The target is a cytosolic protein from Granulibacter bethesdensis, possibly a single domain of it, with this sequence: MASSPELTLEPLPPHLQDDYLRLAVREIGECLADLGRVLAQGAREDNVGTRGSIAAGLERAARHIRGEREVVR

The starting binder is a 119-residue nanobody, numbered sequentially rather than by an antibody scheme: EVQLLESGGGLVQPGGSLRLSCAASGRTISNDTLAWFRQAPGKERELVSEISPFGRTRYADSVKGRFTISRDNSKNTLYLQMNSLKPEDTAVYYCNAKYYDGDDTDEYWGQGTLVTVSS

Predicted structure:
């Protein structure tokens, strides 16, 4: 069975920091839209995974704002 | 029993196209974050593309503009359209599903499908 990927962070090179800030803005906006869709659906137990995906996206955006990125393998 | 089964790999010339599929059984993947990873011989596995339950996508820089991830929740299936293939894309491609369960993450992997791009 293939191993799970693990989250490892690396600092962004200075020349990429603006690009990743733009990625963070885009991801925050998309996560906000998705959260709006969750609210429109109302109370549902079966949206836990969807809300978790939104939270993970916001956490990734926060890392980009701090000048870090995931090393995804 | 949860299974992810990849298909659509094969041998293709540079500049060609392939479409990979990943059919899931044993659970409904509509609330999962789905992804394709790849591993070339002698290299670490790397993220190729990811798609969220509502369709938010991201791509590795090396494949942006050439690959398109998509999902069809009604068929419980994930896809990867691979265009303008290069020898550097040669790898085993793996389907991945993540379900974020509060503080935990359940994760499922397929066994992989080989893509060979020969010059």
């Amino acid at each position: 069975m293939a191993s799970s990927p693990e989250l490892t962070l690396e600092p962004l090179p200075p020349h990429l920091q603006d690009d990743y800030l733009r990625l963070a803005v885009r991801e925050i906006g998309e996560c906000l839209a998705d959260l709006g869709r969750v609210l429109a659906q109302g109370a549902r137990e079966d949206n836990v995974g969807t809300r978790g995906s939104i939270a993970a996206g916001l956490e990734r955006a926060a890392r980009h704002i701090r000048g870090e990125r995931e090393v995804v393998r | 029993e949860v299974q992810l089964l990849e298909s659509g790999g094969g041998l293709v010339q540079p500049g060609g196209s392939l479409r990979l599929s990943c059919a899931a059984s044993g659970r409904t993947i509509s609330n999962d974050t789905l992804a394709w990873f790849r591993q070339a011989p002698g290299k670490e596995r790397e993220l190729v593309s990811e798609i969220s339950p509502f369709g938010r996508t991201r791509y590795a820089d090396s494949v942006k503009g050439r690959f398109t991830i998509s999902r069809d929740n009604s068929k419980n299936t994930l896809y990867l359209q691979m265009n303008s293939l290069k020898p550097e894309d040669t790898a085993v491609y793996y389907c991945n599903a993540k379900y974020y369960d509060g503080d935990d993450t359940d994760e499922y992997w397929g066994q992989g499908t080989l893509v060979t791009v020969s010059s």

The site is largely helical, with loops at its edges. The binder's CDR1 hydrogen-bonds to target Asp46, Thr50 and Ser53. CDR2 covers the target's Glu27 to Gln41 stretch and reaches Arg60, CDR3 lies against target Gly49 to Ala56, and the framework meets target Val72 and Arg73. All structures and binding outcomes here are calculated, and none comes from an experiment. Each step mutates the template, the best design up to that point.

## Step 1: position 33

Mutating threonine 33 to serine is predicted to weaken binding greatly. The CDR1 threonine hydrogen-bonds to target Ser53, whereas serine hardly reaches it. Binder Arg56 also loses its contacts with target Cys31 and the Ser53 backbone. Threonine's methyl group may help hold the hydroxyl in position. The starting design remains the template.

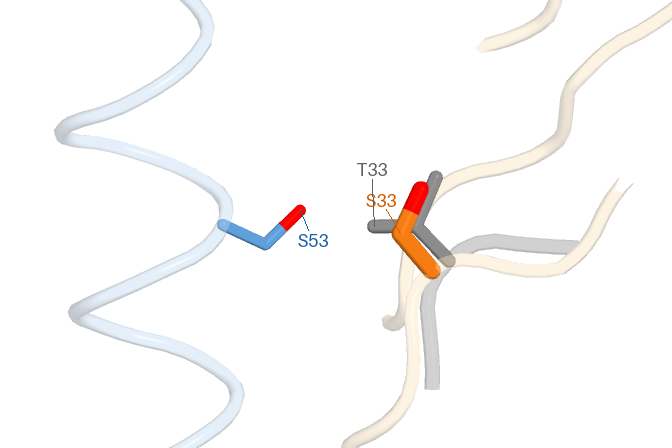
Threonine 33 to serine beside target Ser53, with the old side chain gray, the new one orange and target residues blue. The close-ups each come from a single predicted structure, whose polar contacts are dashed; the description keeps to bonds found in a majority of the models.

## Step 2: positions 31, 107 and 108

Asparagine 31 to aspartate, glutamate 107 to serine and tyrosine 108 to tryptophan together come out ahead in the prediction. In CDR1, Asp31 keeps the hydrogen bond to target Thr50 but loses the one to the Asp46 backbone, consistent with a carboxylate that only accepts hydrogen bonds. In CDR3, position 107 shifts from target Pro5 to Ser4, while position 108 has no lasting contact before or after. Framework Arg45 gains a hydrogen bond to the backbone of target Arg73. The credit cannot be divided, and all three mutations enter the template.

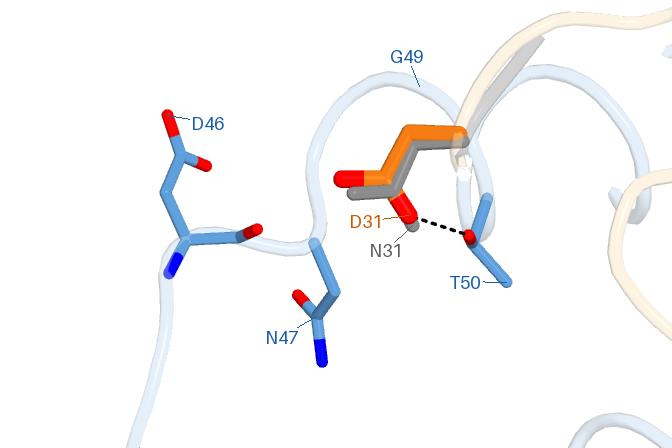
Asparagine 31 to aspartate, near target Asp46, Asn47, Gly49 and Thr50.

## Step 3: position 32

Aspartate 32 to tyrosine is favored by the calculation. Neither side chain makes steady contact with the target, but neighboring Asp31 now rests against target Asn47 and Gly49 and hydrogen-bonds to the Gly49 backbone. Removing an adjacent negative charge, or adding a ring, may settle CDR1 more closely. Although binder Phe54 loses target Gln41 and binder Pro53 loses target Ser53, Tyr32 is carried forward.

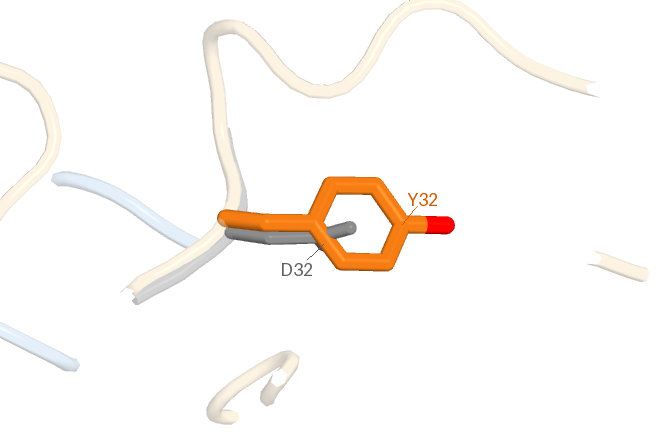
Aspartate 32 to tyrosine, with no target residue near enough to draw.

## Step 4: position 103

Aspartate 103 to tyrosine is inferior by the score and is dropped. This CDR3 position stays clear of the target in both forms. Elsewhere, the binder gains backbone hydrogen bonds to target Arg37 and Ser4 and loses one to Val72. These changes offer no clear explanation.

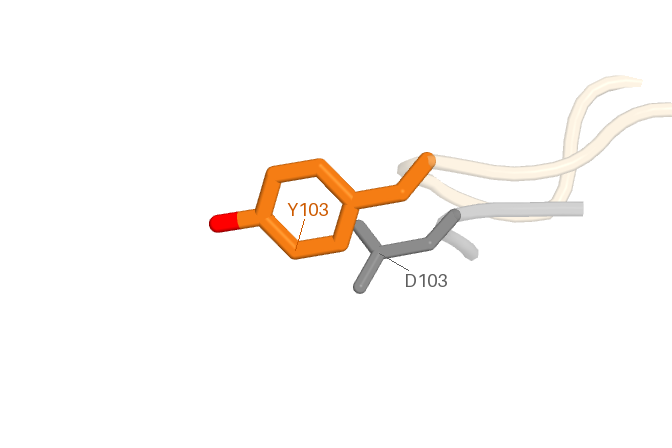
Aspartate 103 to tyrosine, with no target residue within drawing range.

## Step 5: positions 31, 53, 54 and 99

A variant combining aspartate 31 to histidine, proline 53 to serine, phenylalanine 54 to tyrosine and tyrosine 99 to glutamate falls far behind in the prediction. It has no reliable pose, so only the old contacts are informative. Binder Phe54 lies against target Asp34, Arg37, Val38 and Thr50, while Asp31, Pro53 and Tyr99 surround target Gly49 and Thr50. Added polarity may suit this close-packed patch poorly. The template stands.

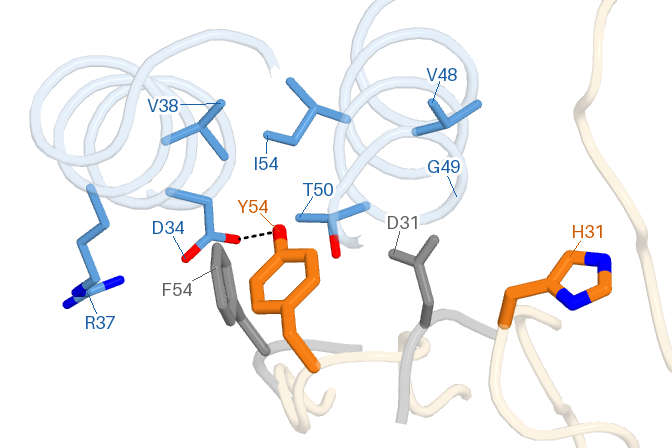
Phenylalanine 54 to tyrosine and aspartate 31 to histidine, with target Asp34, Arg37, Val38, Gly49 and Thr50.

## Step 6: positions 31, 52, 58 and 99

Aspartate 31 to serine, serine 52 to threonine, arginine 58 to serine and tyrosine 99 to methionine are strongly disfavored by the calculation, and none is kept. The binder cannot be placed with confidence. Likely costs include Asp31's hydrogen bonds to target Gly49 and Thr50, Tyr99's fit against target Val48 and Gly49, and Arg58's salt bridge to target Glu70. Binder Ser52 had only marginal contact.

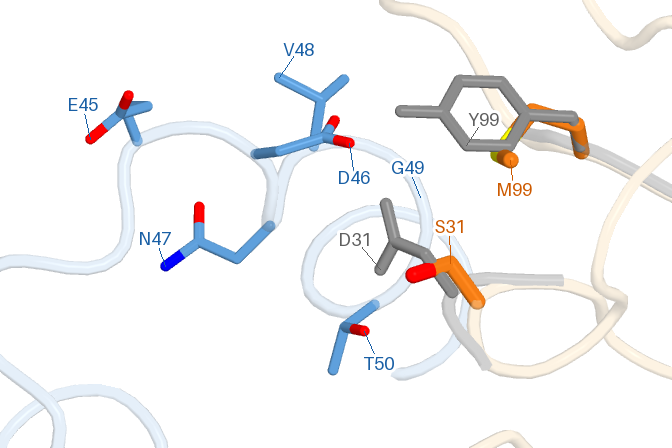
Aspartate 31 to serine and tyrosine 99 to methionine, beside the target's Glu45 to Thr50 segment.

## Step 7: positions 31, 58, 96 and 99

Together, aspartate 31 to serine, arginine 58 to glutamine, asparagine 96 to alanine and tyrosine 99 to threonine are predicted to weaken binding sharply. The pose is uncertain and the template is unchanged. Binder Asn96 only grazes target Pro5, so the other losses seem more relevant. Glycine leaves the backbone exposed at target position 49, and threonine probably cannot cover it as a flat ring does.

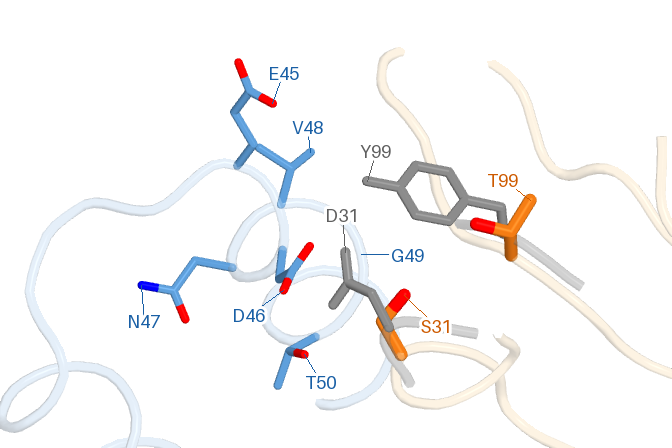
Aspartate 31 to serine and tyrosine 99 to threonine, near target Asn47, Val48, Gly49 and Thr50.

## Step 8: position 101

Aspartate 101 to leucine is far inferior by the score and is not adopted. The CDR3 aspartate merely brushes target Val48, yet the variant has no dependable pose. So light a contact does not explain the loss.

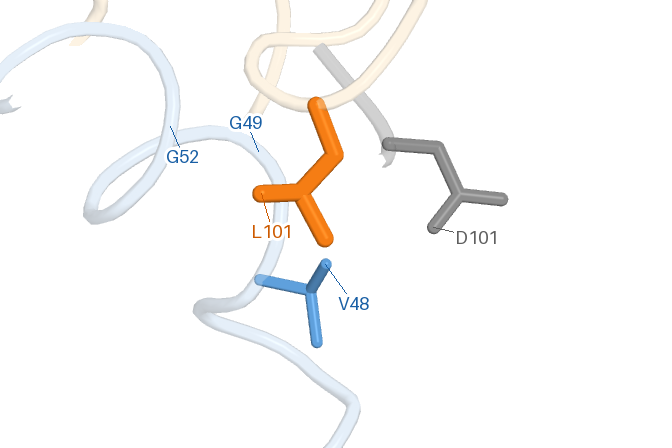
Aspartate 101 to leucine, overlaid on the template's pose, with target Val48, Gly49 and Gly52.

## Step 9: positions 56, 57, 58 and 100

Arginine 56 to lysine, threonine 57 to isoleucine, arginine 58 to glycine and tyrosine 100 to histidine come out far behind in the prediction. No trustworthy pose emerges, and the template stays. Binder Arg56 lies along target Glu30 and Cys31, pairs with Asp34 and hydrogen-bonds to the Ser53 backbone. Lysine keeps the charge but lacks the broad guanidinium group that may bridge these partners. Histidine also offers less surface than Tyr100 to target Gly52, Ser53 and Ala56.

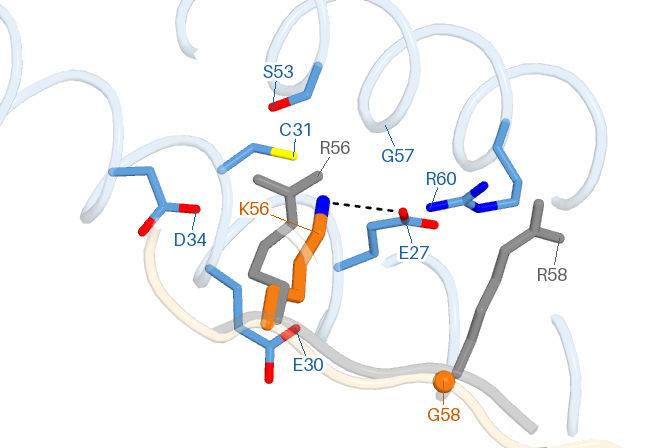
Arginine 56 to lysine and arginine 58 to glycine, with target Glu30, Cys31, Asp34, Ser53 and Arg60.

## Step 10: positions 50, 56 and 58

The combination of glutamate 50 to leucine, arginine 56 to lysine and arginine 58 to lysine is heavily disfavored by the calculation and is discarded. The binder's position is unresolved. Leucine cannot replace Glu50's salt bridge to target Arg60, which may leave both lysines near an uncompensated positive charge.

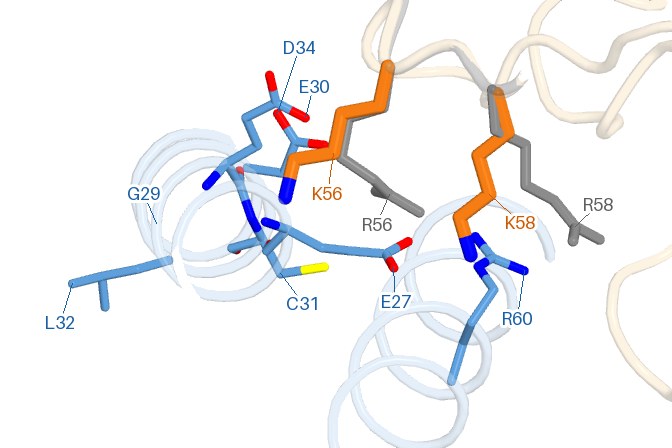
Arginine 56 and arginine 58 to lysine, overlaid on the template's pose, with target Glu27, Glu30, Asp34 and Arg60.

## Step 11: positions 33, 52, 101 and 106

Threonine 33 to aspartate, serine 52 to alanine, aspartate 101 to leucine and aspartate 106 to tyrosine are jointly predicted to strengthen binding. All four join the template. Binder Thr33 has by now drifted to marginal contact with target Ser53, and Asp33 restores a hydrogen bond, plausibly by accepting one from the serine hydroxyl. Binder Arg56 gains a hydrogen bond to the same serine, although some framework contact with target Pro5 and Val72 is lost.

Binder Ala52, Leu101 and Tyr106 only skim the target, at Ser53, Val48 and the N terminus respectively. No single mutation can be credited. Leu101 fared badly alone in step 8, so its effect evidently depends on its companions.

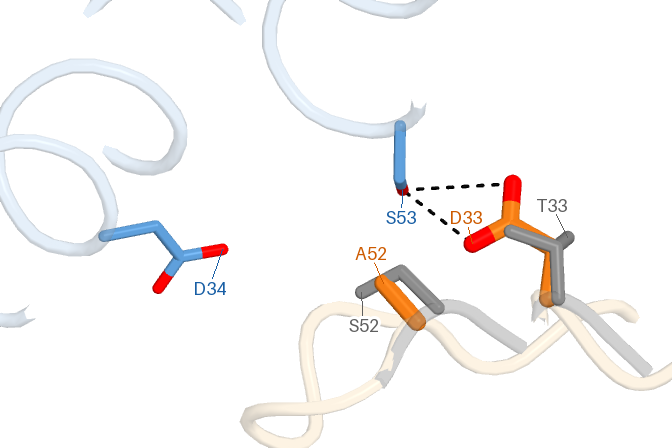
Threonine 33 to aspartate and serine 52 to alanine, with target Asp34 and Ser53.

## Step 12: positions 50, 53, 56 and 106

Glutamate 50 to aspartate, proline 53 to threonine, arginine 56 to serine and tyrosine 106 to lysine prove far inferior by the score. The variant lacks a credible pose and is set aside. Serine is probably too short to span target Asp34 and Ser53 as Arg56 does, and aspartate may fall short of target Arg60.

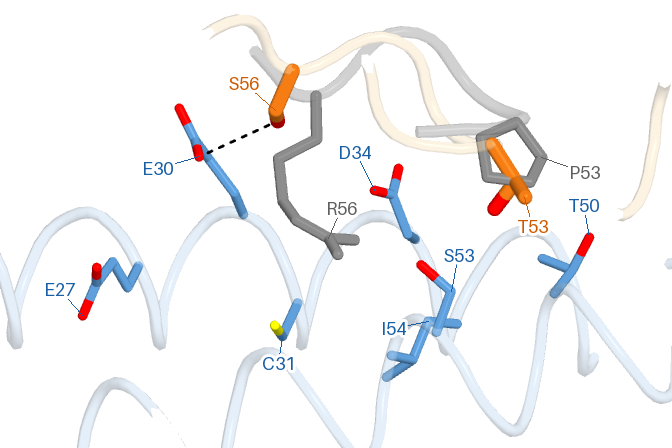
Arginine 56 to serine and proline 53 to threonine, with target Glu30, Cys31, Asp34, Thr50 and Ser53.

## Step 13: positions 53 and 106 to 108

With proline 53 to alanine, tyrosine 106 to aspartate, serine 107 to glutamate and tryptophan 108 to tyrosine, binding is predicted to weaken greatly. The pose is unreliable, and the template holds. The CDR3 mutations restore starting residues at positions that now have little or no contact. Only Pro53 sits firmly on the target, at Thr50, and its ring may also stiffen CDR2.

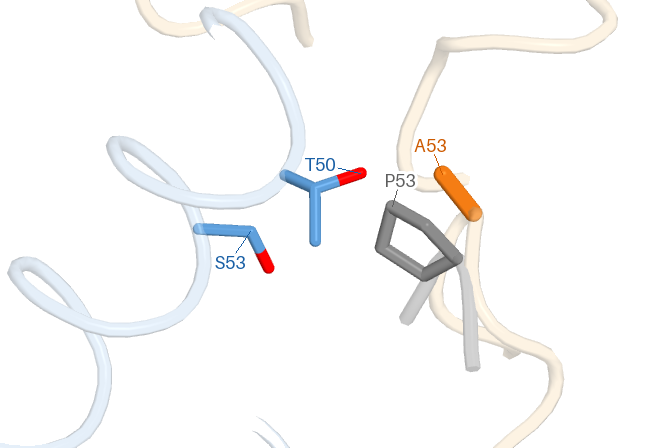
Proline 53 to alanine, beside target Thr50 and Ser53.

## Step 14: positions 53, 58 and 108

The calculation strongly disfavors proline 53 to alanine with arginine 58 to tyrosine and tryptophan 108 to tyrosine, so none is retained. Replacing binder Arg58 removes a like charge beside target Arg60, yet no convincing pose results. Ala53 and Tyr108 are shared with step 13, making both suspects without isolating either.

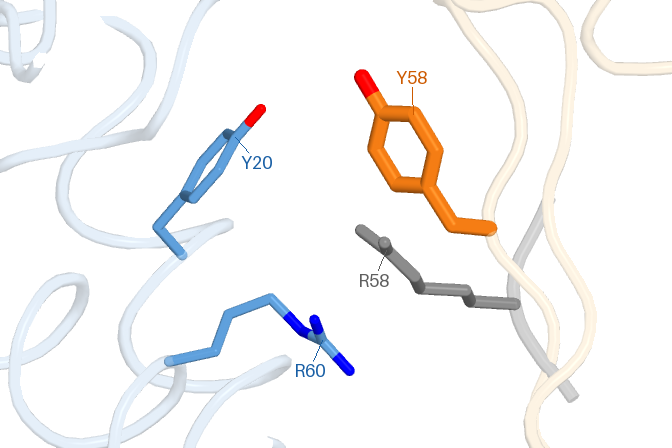
Arginine 58 to tyrosine, with target Tyr20 and Arg60.

## Step 15: positions 50, 58, 100 and 101

Glutamate 50 to proline, arginine 58 to leucine, tyrosine 100 to phenylalanine and leucine 101 to asparagine come out behind in the prediction and are not kept. Pro50 gives up the salt bridge to target Arg60, though Leu58 still rests against that arginine. Phe100 preserves contact with target Gly52, Ser53 and Ala56, suggesting that the ring supplies the fit, and position 101 stays peripheral. The missing salt bridge and lost framework contacts with target Val72 and Arg73 are plausible costs.

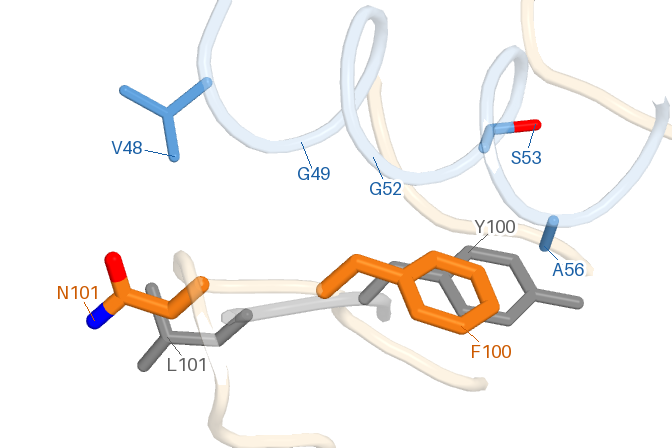
Tyrosine 100 to phenylalanine and leucine 101 to asparagine, with target Val48, Gly49, Gly52, Ser53 and Ala56.

## Step 16: positions 54, 56 and 101

Phenylalanine 54 to glutamate, arginine 56 to asparagine and leucine 101 to isoleucine are predicted to weaken binding severely, leaving the template unchanged. No pose is well supported. Glutamate would put negative charge near target Asp34 and Val38 in place of a ring, while asparagine removes Asp34's salt-bridge partner.

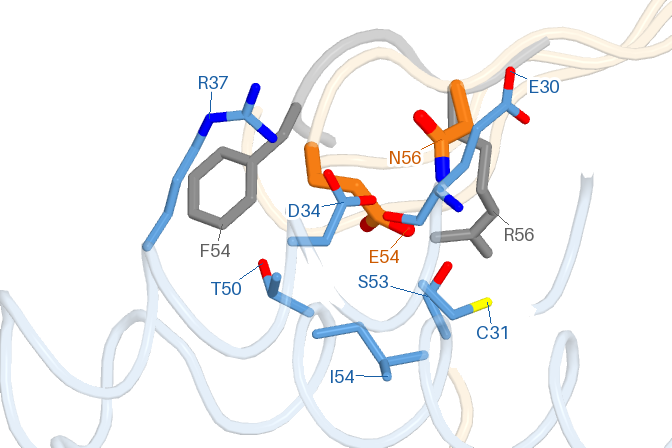
Arginine 56 to asparagine and phenylalanine 54 to glutamate, overlaid on the template's pose, with target Glu30, Asp34, Arg37 and Thr50.

## Final design

The best design is the template from step 11: EVQLLESGGGLVQPGGSLRLSCAASGRTISDYDLAWFRQAPGKERELVSEIAPFGRTRYADSVKGRFTISRDNSKNTLYLQMNSLKPEDTAVYYCNAKYYLGDDTYSWWGQGTLVTVSS

It differs from the start by Asp31, Tyr32, Asp33, Ala52, Leu101, Tyr106, Ser107 and Trp108. It is far superior to the start by the score, and its interface is predicted with confidence.

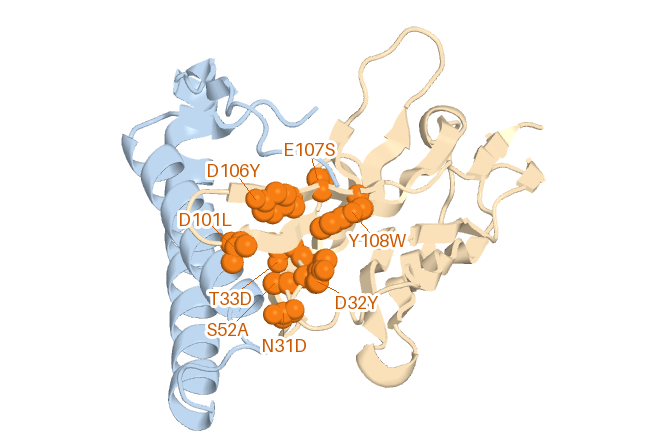
The whole final complex, with the target pale blue, the binder pale orange and side chains that differ from the start as orange spheres.

## What the target wants

The predictions favor a CDR2 that keeps its original contact residues. These are an aromatic Phe54 against target Asp34, Arg37, Val38 and Thr50, a compact Pro53 on target Thr50, a long, positive Arg56 linking target Asp34 and Ser53, and an acidic Glu50 paired with target Arg60. In CDR3, they favor rings at 99 and 100 over the small target residues Gly49, Gly52, Ser53 and Ala56. Framework Phe37 and Leu47 provide hydrophobic contact at the target's C terminus. In CDR1, the preferred design has aspartates at 31 and 33, hydrogen-bonding to target Gly49 and Ser53, with Tyr32 apparently helping indirectly.

The predictions argue against serine at 33, tyrosine at 103 and leucine at 101 introduced alone. Every variant replacing binder Glu50, Pro53, Phe54, Arg56, Arg58, Tyr99 or Tyr100 also falls behind. Those replacements all come in combinations, so the case for each individual residue remains an inference.